# Side-chain swaps in an antibody Fv directed at a cyanobacterial DUF1707 protein

The starting design was an antibody Fv of 223 residues that could not be placed with confidence anywhere on its target, a DUF1707 domain-containing protein from Synechococcaceae cyanobacterium SM2_3_1. All structures and outcomes described here were computed, and none was tested experimentally.

Target sequence, possibly a single domain of the protein: MDIASVRAIVDRALADGKLTAAEHDEIEAAILADGVVTVEEMELLESIAEQVRQGQIELIGPDGRPV

Starting design: VH: QVQLQESGPGLVAPSQSLSITCTVSGFSRTSSSVNWVRQPPGKGLEWLGMIWNPVRMYYNSALKSRLSISKDNSKSQVFLKMNSLHTDDTARYYCARTYFFIIKYWGQGTTLTVSS VL: DIVLTQSPASLSASVGETVTITCRASGNMRSYMAWYQQKQGKSPQLLVYYAYYRGDGVPSRFSGSGSGTQYSLKINSLQPEDFGSYYCQHHLNFPLTFGGGTKLEIK

Numbering runs sequentially along each chain rather than following an antibody scheme. Binder residues are marked VH or VL, and unmarked residues belong to the target. Each candidate was made from, and compared with, the best design up to that point, called the baseline.

## VH F101I, VL Y49L and VL D56W

Consider VH F101I, VL Y49L and VL D56W. Relative to the baseline, predicted affinity was lowered. The swaps made CDR-H3 and a framework position less aromatic and put an indole in CDR-L2, but placement remained uncertain, so no contact could explain the decline.

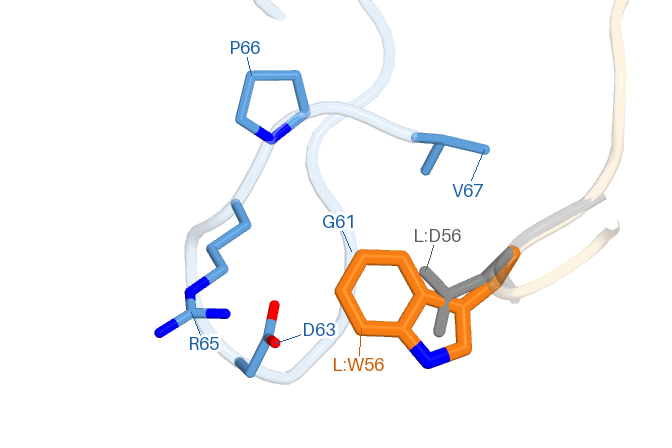
VL D56W near target D63, R65, P66 and V67, with the old binder laid onto the new pose (old side chain gray, new orange, target residues blue). Only one of the repeated predictions is pictured each time, with dashes for its possible hydrogen bonds; the text follows the consensus of the predictions, so the two can differ.

## VH F100P, VH F101Y and VL Y32Q

Within the binder, VH F100P, VH F101Y and VL Y32Q decreased predicted affinity. They removed rings from CDR-H3 and CDR-L1 and added a hydroxyl to CDR-H3, again without yielding a reliable interface.

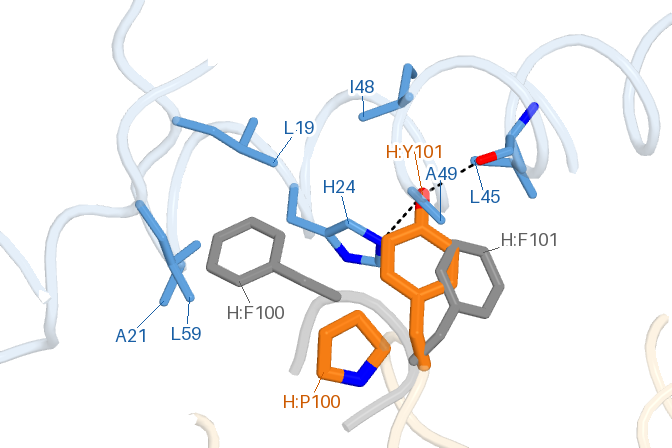
VH F100P and VH F101Y with target L19, H24, L45, I48 and L59.

## VH Y58F, VH Y105D and VL S31R

For VH Y58F, VH Y105D and VL S31R, computed binding was weaker than the baseline's. CDR-H2 lost a hydroxyl, CDR-H3 gained an acid and CDR-L1 a base, yet the Fv remained unsettled.

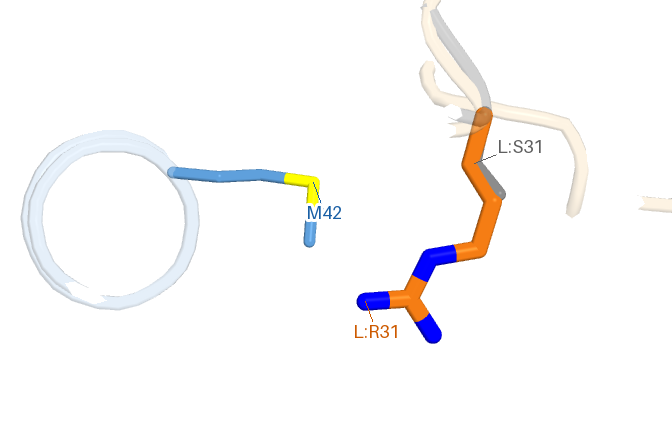
VL S31R near target M42, with the old binder laid onto the new pose.

## VL Y32W

Consider VL Y32W alone. Predicted affinity fell. The larger ring in CDR-L1 did not anchor the Fv, and the starting design remained the baseline.

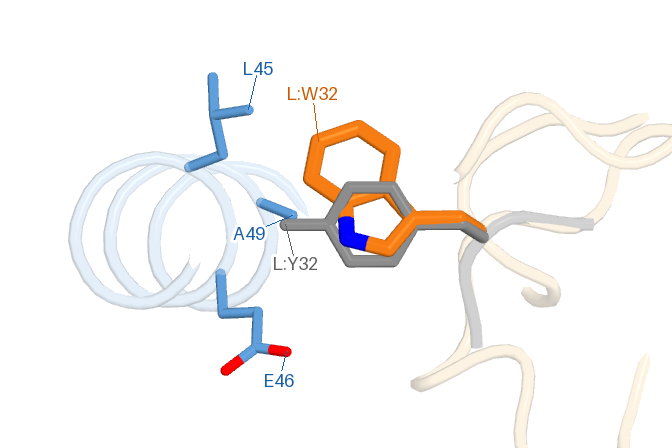
VL Y32W near target L45, E46 and A49, with the old binder laid onto the new pose.

## VL Y52D, VL Y53V and VL D56Y

The CDR-L2 swaps VL Y52D, VL Y53V and VL D56Y increased predicted affinity. A defined pose emerged, in which VL V53 lay against helical V52 and R53, while VL D52 only grazed R53. VL Y56 rested on R65 and P66 in the target's C-terminal tail and formed a backbone-to-backbone hydrogen bond with V67.

The loop thus seemed to span helix and tail, although no swap could be credited individually. All three entered the baseline.

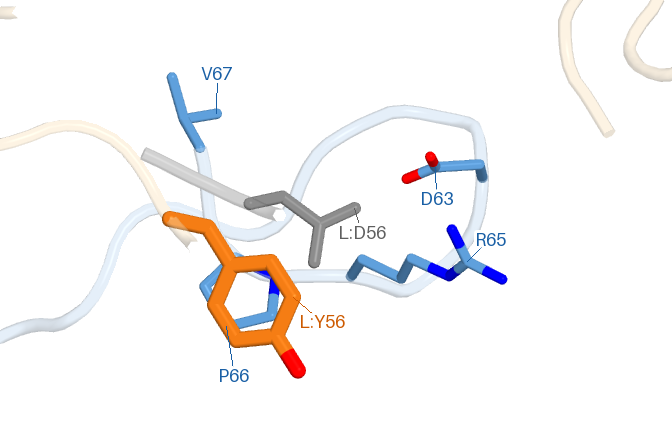
VL D56Y with target D63, R65, P66 and V67.

## VH Y99E, VL Y32W and VL A51I

With VH Y99E, VL Y32W and VL A51I, computed binding improved greatly. In CDR-L1, VL Y32 had only brushed L45, E46 and A49, whereas the tryptophan settled against L45 and E46 and hydrogen-bonded to E46, a pairing suited to the indole NH. VL I51 reached R53, which alanine had not. Nearby, VL R30 met E46, VL S31 hydrogen-bonded to it, and VL L92 met M42.

The CDR-H3 swap looked less favorable. VH Y99 had contacted A21, H24, L59, I60 and V67 and hydrogen-bonded to the I60 backbone, while the glutamate lay against P62, close to the like charge of D25. The VL contacts may have outweighed this, and VL W32 may have needed an established pose to help. All three swaps were kept.

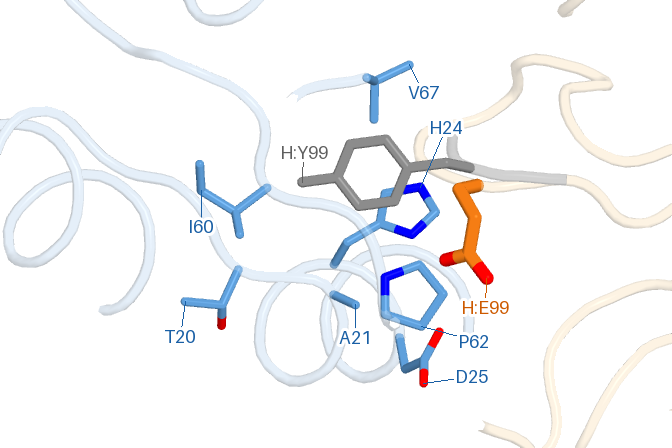
VH Y99E with target A21, H24, D25, I60, P62 and V67.

## VL G55E

Consider VL G55E, in CDR-L2. Predicted affinity was lowered. Both residues merely skimmed V67, and the new contacts, VH R56 with G35 and a hydrogen bond from VL Y49 to the V67 backbone, did not explain the loss. The loop may prefer glycine's conformational freedom.

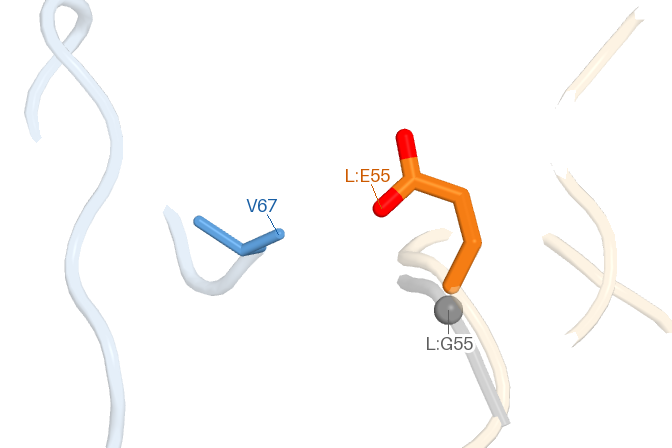
VL G55E beside target V67.

## VH E99D, VH F101M and VL Y50F

Together, VH E99D, VH F101M and VL Y50F left predicted affinity about the same. VH D99 traded P62 for H24 but stayed near D25. VH F101 had touched E28, L32 and L45, with a backbone hydrogen bond to E28, and methionine retained only L32. In CDR-L2, VL F50 still covered A49, V52, R53 and L59, suggesting that the ring mattered more than the hydroxyl.

Gains along the tail, including a VH Y105 hydrogen bond to D63, may have offset the losses. The baseline stood.

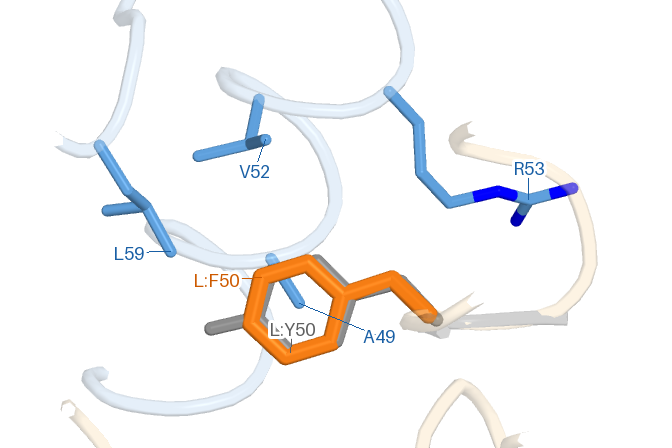
VL Y50F with target A49, V52, R53 and L59.

## VL L96Y

For VL L96Y, computed binding improved over the baseline. Neither residue at this CDR-L3 position touched the target consistently. VH R56 gained G35 and VL L92 lost M42, which did not clearly account for the result. Since this position usually lies near the junction of VH and VL, tyrosine may have helped by supporting neighboring loops. The swap was carried forward.

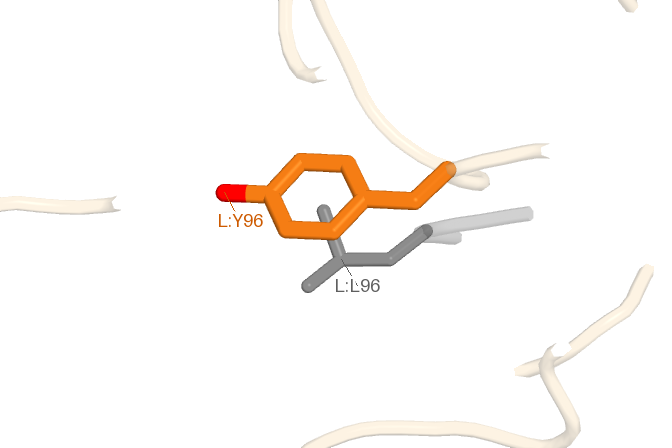
VL L96Y, with no target residue close enough to draw.

## VL R54L

Consider VL R54L, in CDR-L2. Predicted affinity was neither appreciably raised nor lowered. Arginine had made only glancing contact with V67 and leucine made no steady contact, so the position appeared to contribute little. The swap was not kept.

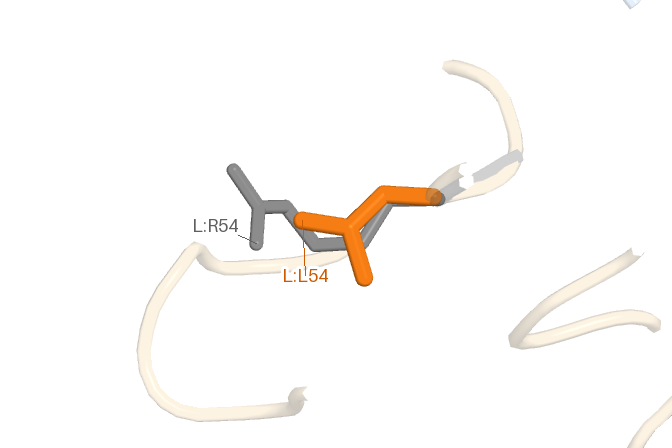
VL R54L, with no target residue near enough to show.

## VL Y56L

Within the binder, VL Y56L decreased predicted affinity. Leucine preserved the contacts with R65 and P66 and the backbone bond to V67, but a flat ring may fit arginine and proline better than a branched chain does.

The pose also shifted. VH F100 left I27 and gained T20, A21 and I60, while VH R29 lost packing against D25 and VH E99 against H24. The cost may therefore have arisen partly elsewhere.

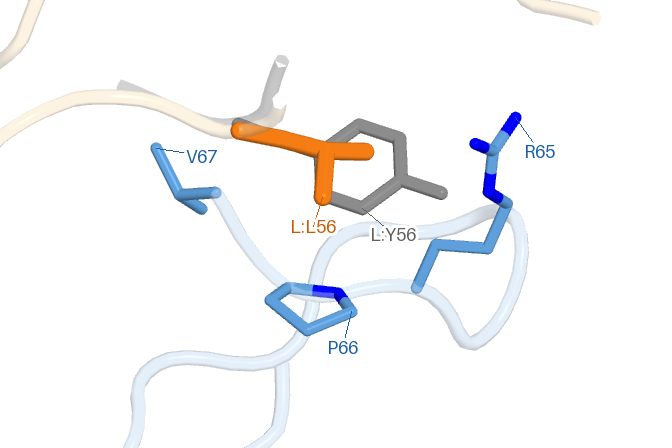
VL Y56L with target R65, P66 and V67.

## VH S31D, VH S32A and VH R56T

With VH S31D, VH S32A and VH R56T, computed binding was essentially unchanged. The CDR-H1 swaps removed only marginal contacts around D25 and E28. In CDR-H2, VH R56 had hydrogen-bonded to the A33 backbone and lain along D34 and G35, whereas the shorter threonine just grazed L32 and A33.

A new hydrogen bond from VH S33 to E28, and contact between VH F101 and I31, may have compensated. The baseline was retained.

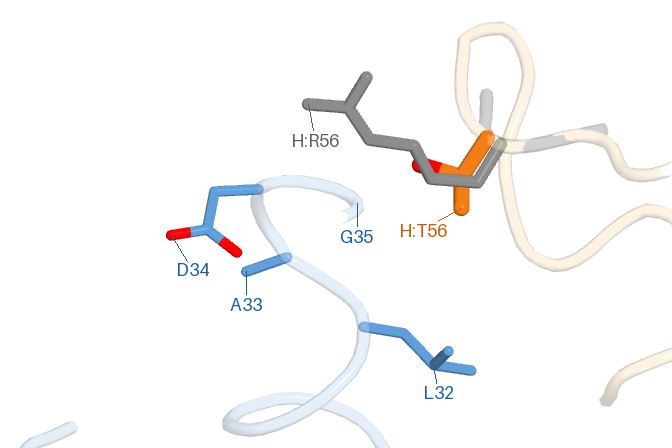
VH R56T with target L32, A33, D34 and G35.

## VH R29K, VH Y58F and VL G55P

Consider VH R29K, VH Y58F and VL G55P. Predicted affinity was reduced. VH R29, in CDR-H1, had lain across A21, A22 and D25 and formed a salt bridge with D25. Lysine held none of these contacts, suggesting that charge alone did not replace arginine's reach and guanidinium group.

VH F58 moved closer to L32, VL P55 skimmed V67 as glycine had, and VH K104 lost V67. The broken salt bridge and a stiffer CDR-L2 were both plausible causes.

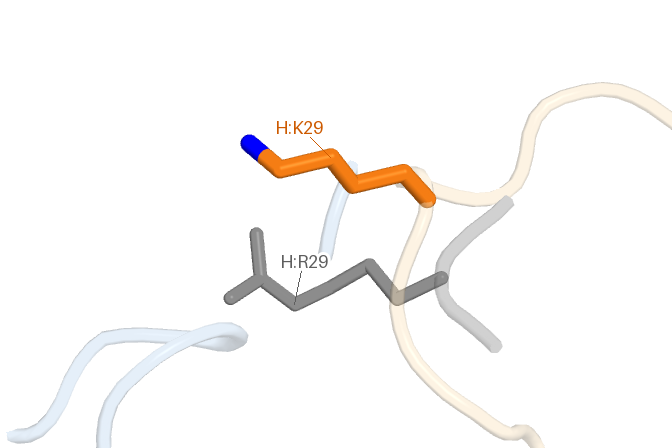
VH R29K, with the old binder laid onto the new pose and no target residue close enough to draw.

## VH E99R, VH F101L and VL Y49H

The swaps VH E99R, VH F101L and VL Y49H sharply decreased predicted affinity, and the pose became unreliable. Arginine might have been expected to complement D25, but the candidate also gave up the VH F101 ring on E28, L32 and L45 and the framework tyrosine, VL Y49, on L59 and V67. Disturbing both hydrophobic contacts may have been too costly, although the arginine itself could have contributed.

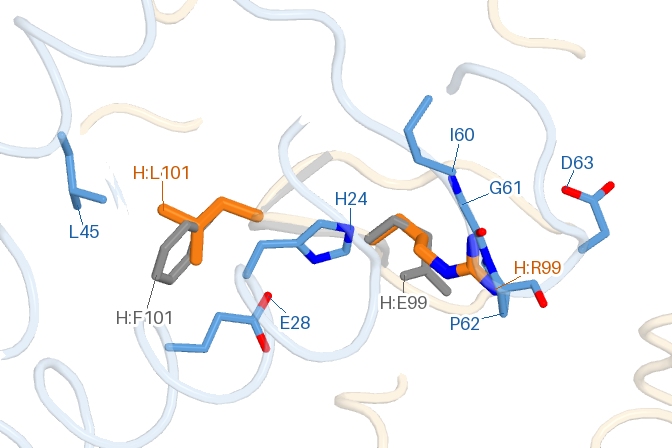
VH E99R and VH F101L laid onto the earlier pose, with target H24, E28, L45 and P62.

## VH R29L, VH F100Y and VL Y56D

For VH R29L, VH F100Y and VL Y56D, computed binding weakened. VH L29 lost the arginine's contacts, including the salt bridge. VH F100 had nestled among H24, I27, E28, L45, I48 and L59, with a backbone hydrogen bond to E28. Tyrosine kept H24 and L59 but turned toward L19 and T20, hydrogen-bonding to their backbone, perhaps because its hydroxyl was ill suited to the hydrophobic pocket.

VL D56 formed a salt bridge with R65 and retained P66 and the V67 bond, evidently without making up for the losses.

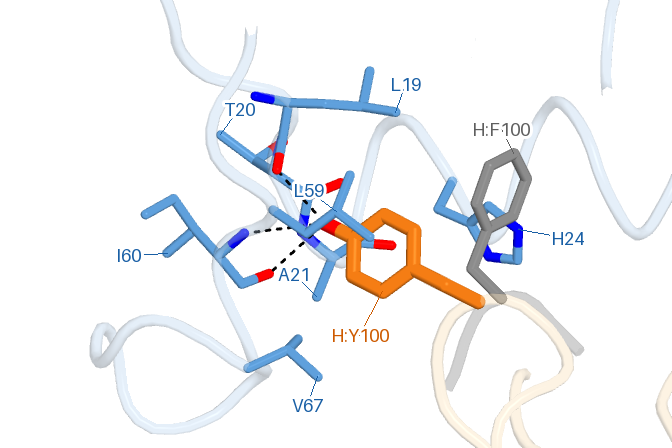
VH F100Y with target L19, T20, H24 and L59.

## VH F101I, VL Y49S and VL Y56D

Consider VH F101I, VL Y49S and VL Y56D. Predicted affinity dropped steeply, and the Fv could no longer be placed reliably. Aromatic rings had been removed from the helical face at L32 and L45, from L59 and V67, and from R65 and P66. Once again, replacing VH F101 and VL Y49 together coincided with loss of the pose, though neither was isolated.

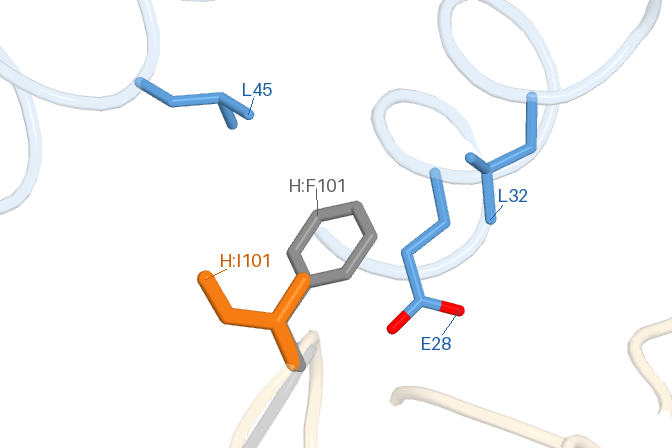
VH F101I laid onto the earlier pose, with target E28, L32 and L45.

## VH P54N, VH F100H and VL Y56D

In combination, VH P54N, VH F100H and VL Y56D did not appreciably alter predicted affinity. VH position 54, in CDR-H2, had no steady contact before or after. VH H100 left I27, E28, L45 and I48, lay against L19, H24, L59 and V67, and hydrogen-bonded to the I60 backbone, while VH F101 gained H24. VL D56 kept P66 and the V67 bond.

A polar ring could apparently find another seat, and VL Y56 was not indispensable in this setting. The baseline was unchanged.

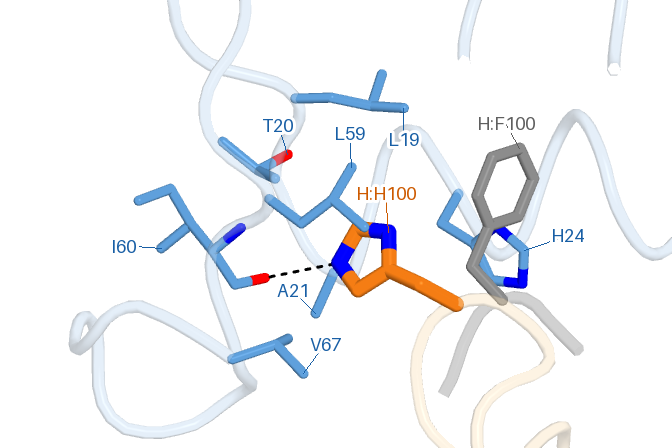
VH F100H with target L19, H24, L59, I60 and V67.

## VH E99M, VH I102G and VL I51L

With VH E99M, VH I102G and VL I51L, computed binding was much weaker. Methionine removed the like-charge pairing with D25 and added A21 and V67 to the contacts with H24 and P62. However, VH R29 lost its salt bridge, VH F100 left I27, and VL L51 only brushed R53.

VH I102 had scarcely reached L59 and V67, but glycine there may have loosened CDR-H3. New contacts at one position evidently did not guarantee a better interface.

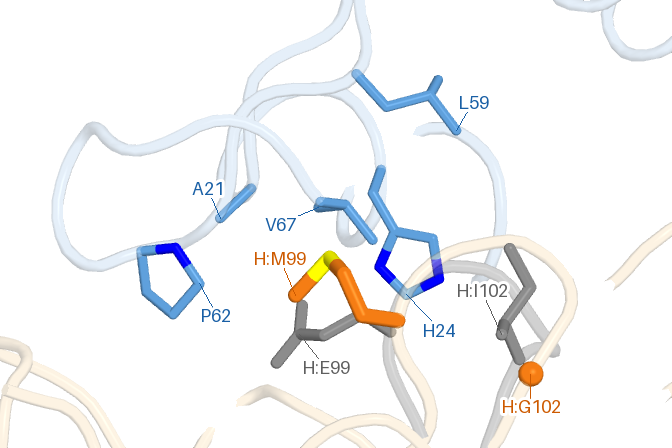
VH E99M and VH I102G with target A21, H24, L59, P62 and V67.

## The resulting design

The best design was the candidate that introduced VL L96Y. It also carried VH Y99E and VL Y32W, A51I, Y52D, Y53V and D56Y. Its modelled interface was confident, and its predicted binding far exceeded that of the start.

Final design: VH: QVQLQESGPGLVAPSQSLSITCTVSGFSRTSSSVNWVRQPPGKGLEWLGMIWNPVRMYYNSALKSRLSISKDNSKSQVFLKMNSLHTDDTARYYCARTEFFIIKYWGQGTTLTVSS VL: DIVLTQSPASLSASVGETVTITCRASGNMRSWMAWYQQKQGKSPQLLVYYIDVRGYGVPSRFSGSGSGTQYSLKINSLQPEDFGSYYCQHHLNFPYTFGGGTKLEIK

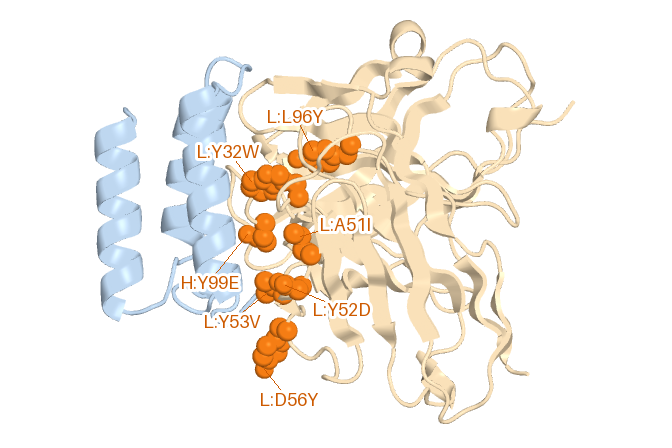
The whole final complex, with the target pale blue, the binder pale orange and side chains that differ from the start as orange spheres.

## What the target wants from a binder

The predictions favored aromatic cover of the target's hydrophobic surface: VH F100 among I27, L45, I48 and L59, VH F101 on L32 and L45, VH W52 on E28, A29 and L32, and VL Y49 and Y50 around L59. Along the tail, they favored a backbone pairing with V67, with tyrosine preferred to leucine at VL position 56. Tyrosine at VL position 96 helped without steady target contact.

Charged target residues called for complementary partners. VH R29 paired with D25, VL R30 with E43, and VL S31 and W32 hydrogen-bonded to E46. R53 formed a salt bridge with VL D52 and was flanked by VL I51 and V53. At VH position 99, acids were tolerated despite D25, although their benefit was never isolated.

The predictions disfavored glutamate in place of VL G55 and, on the less direct evidence of combined swaps, proline there, loss of VH R29, glycine at VH position 102, and replacement of VH F101 and VL Y49 together.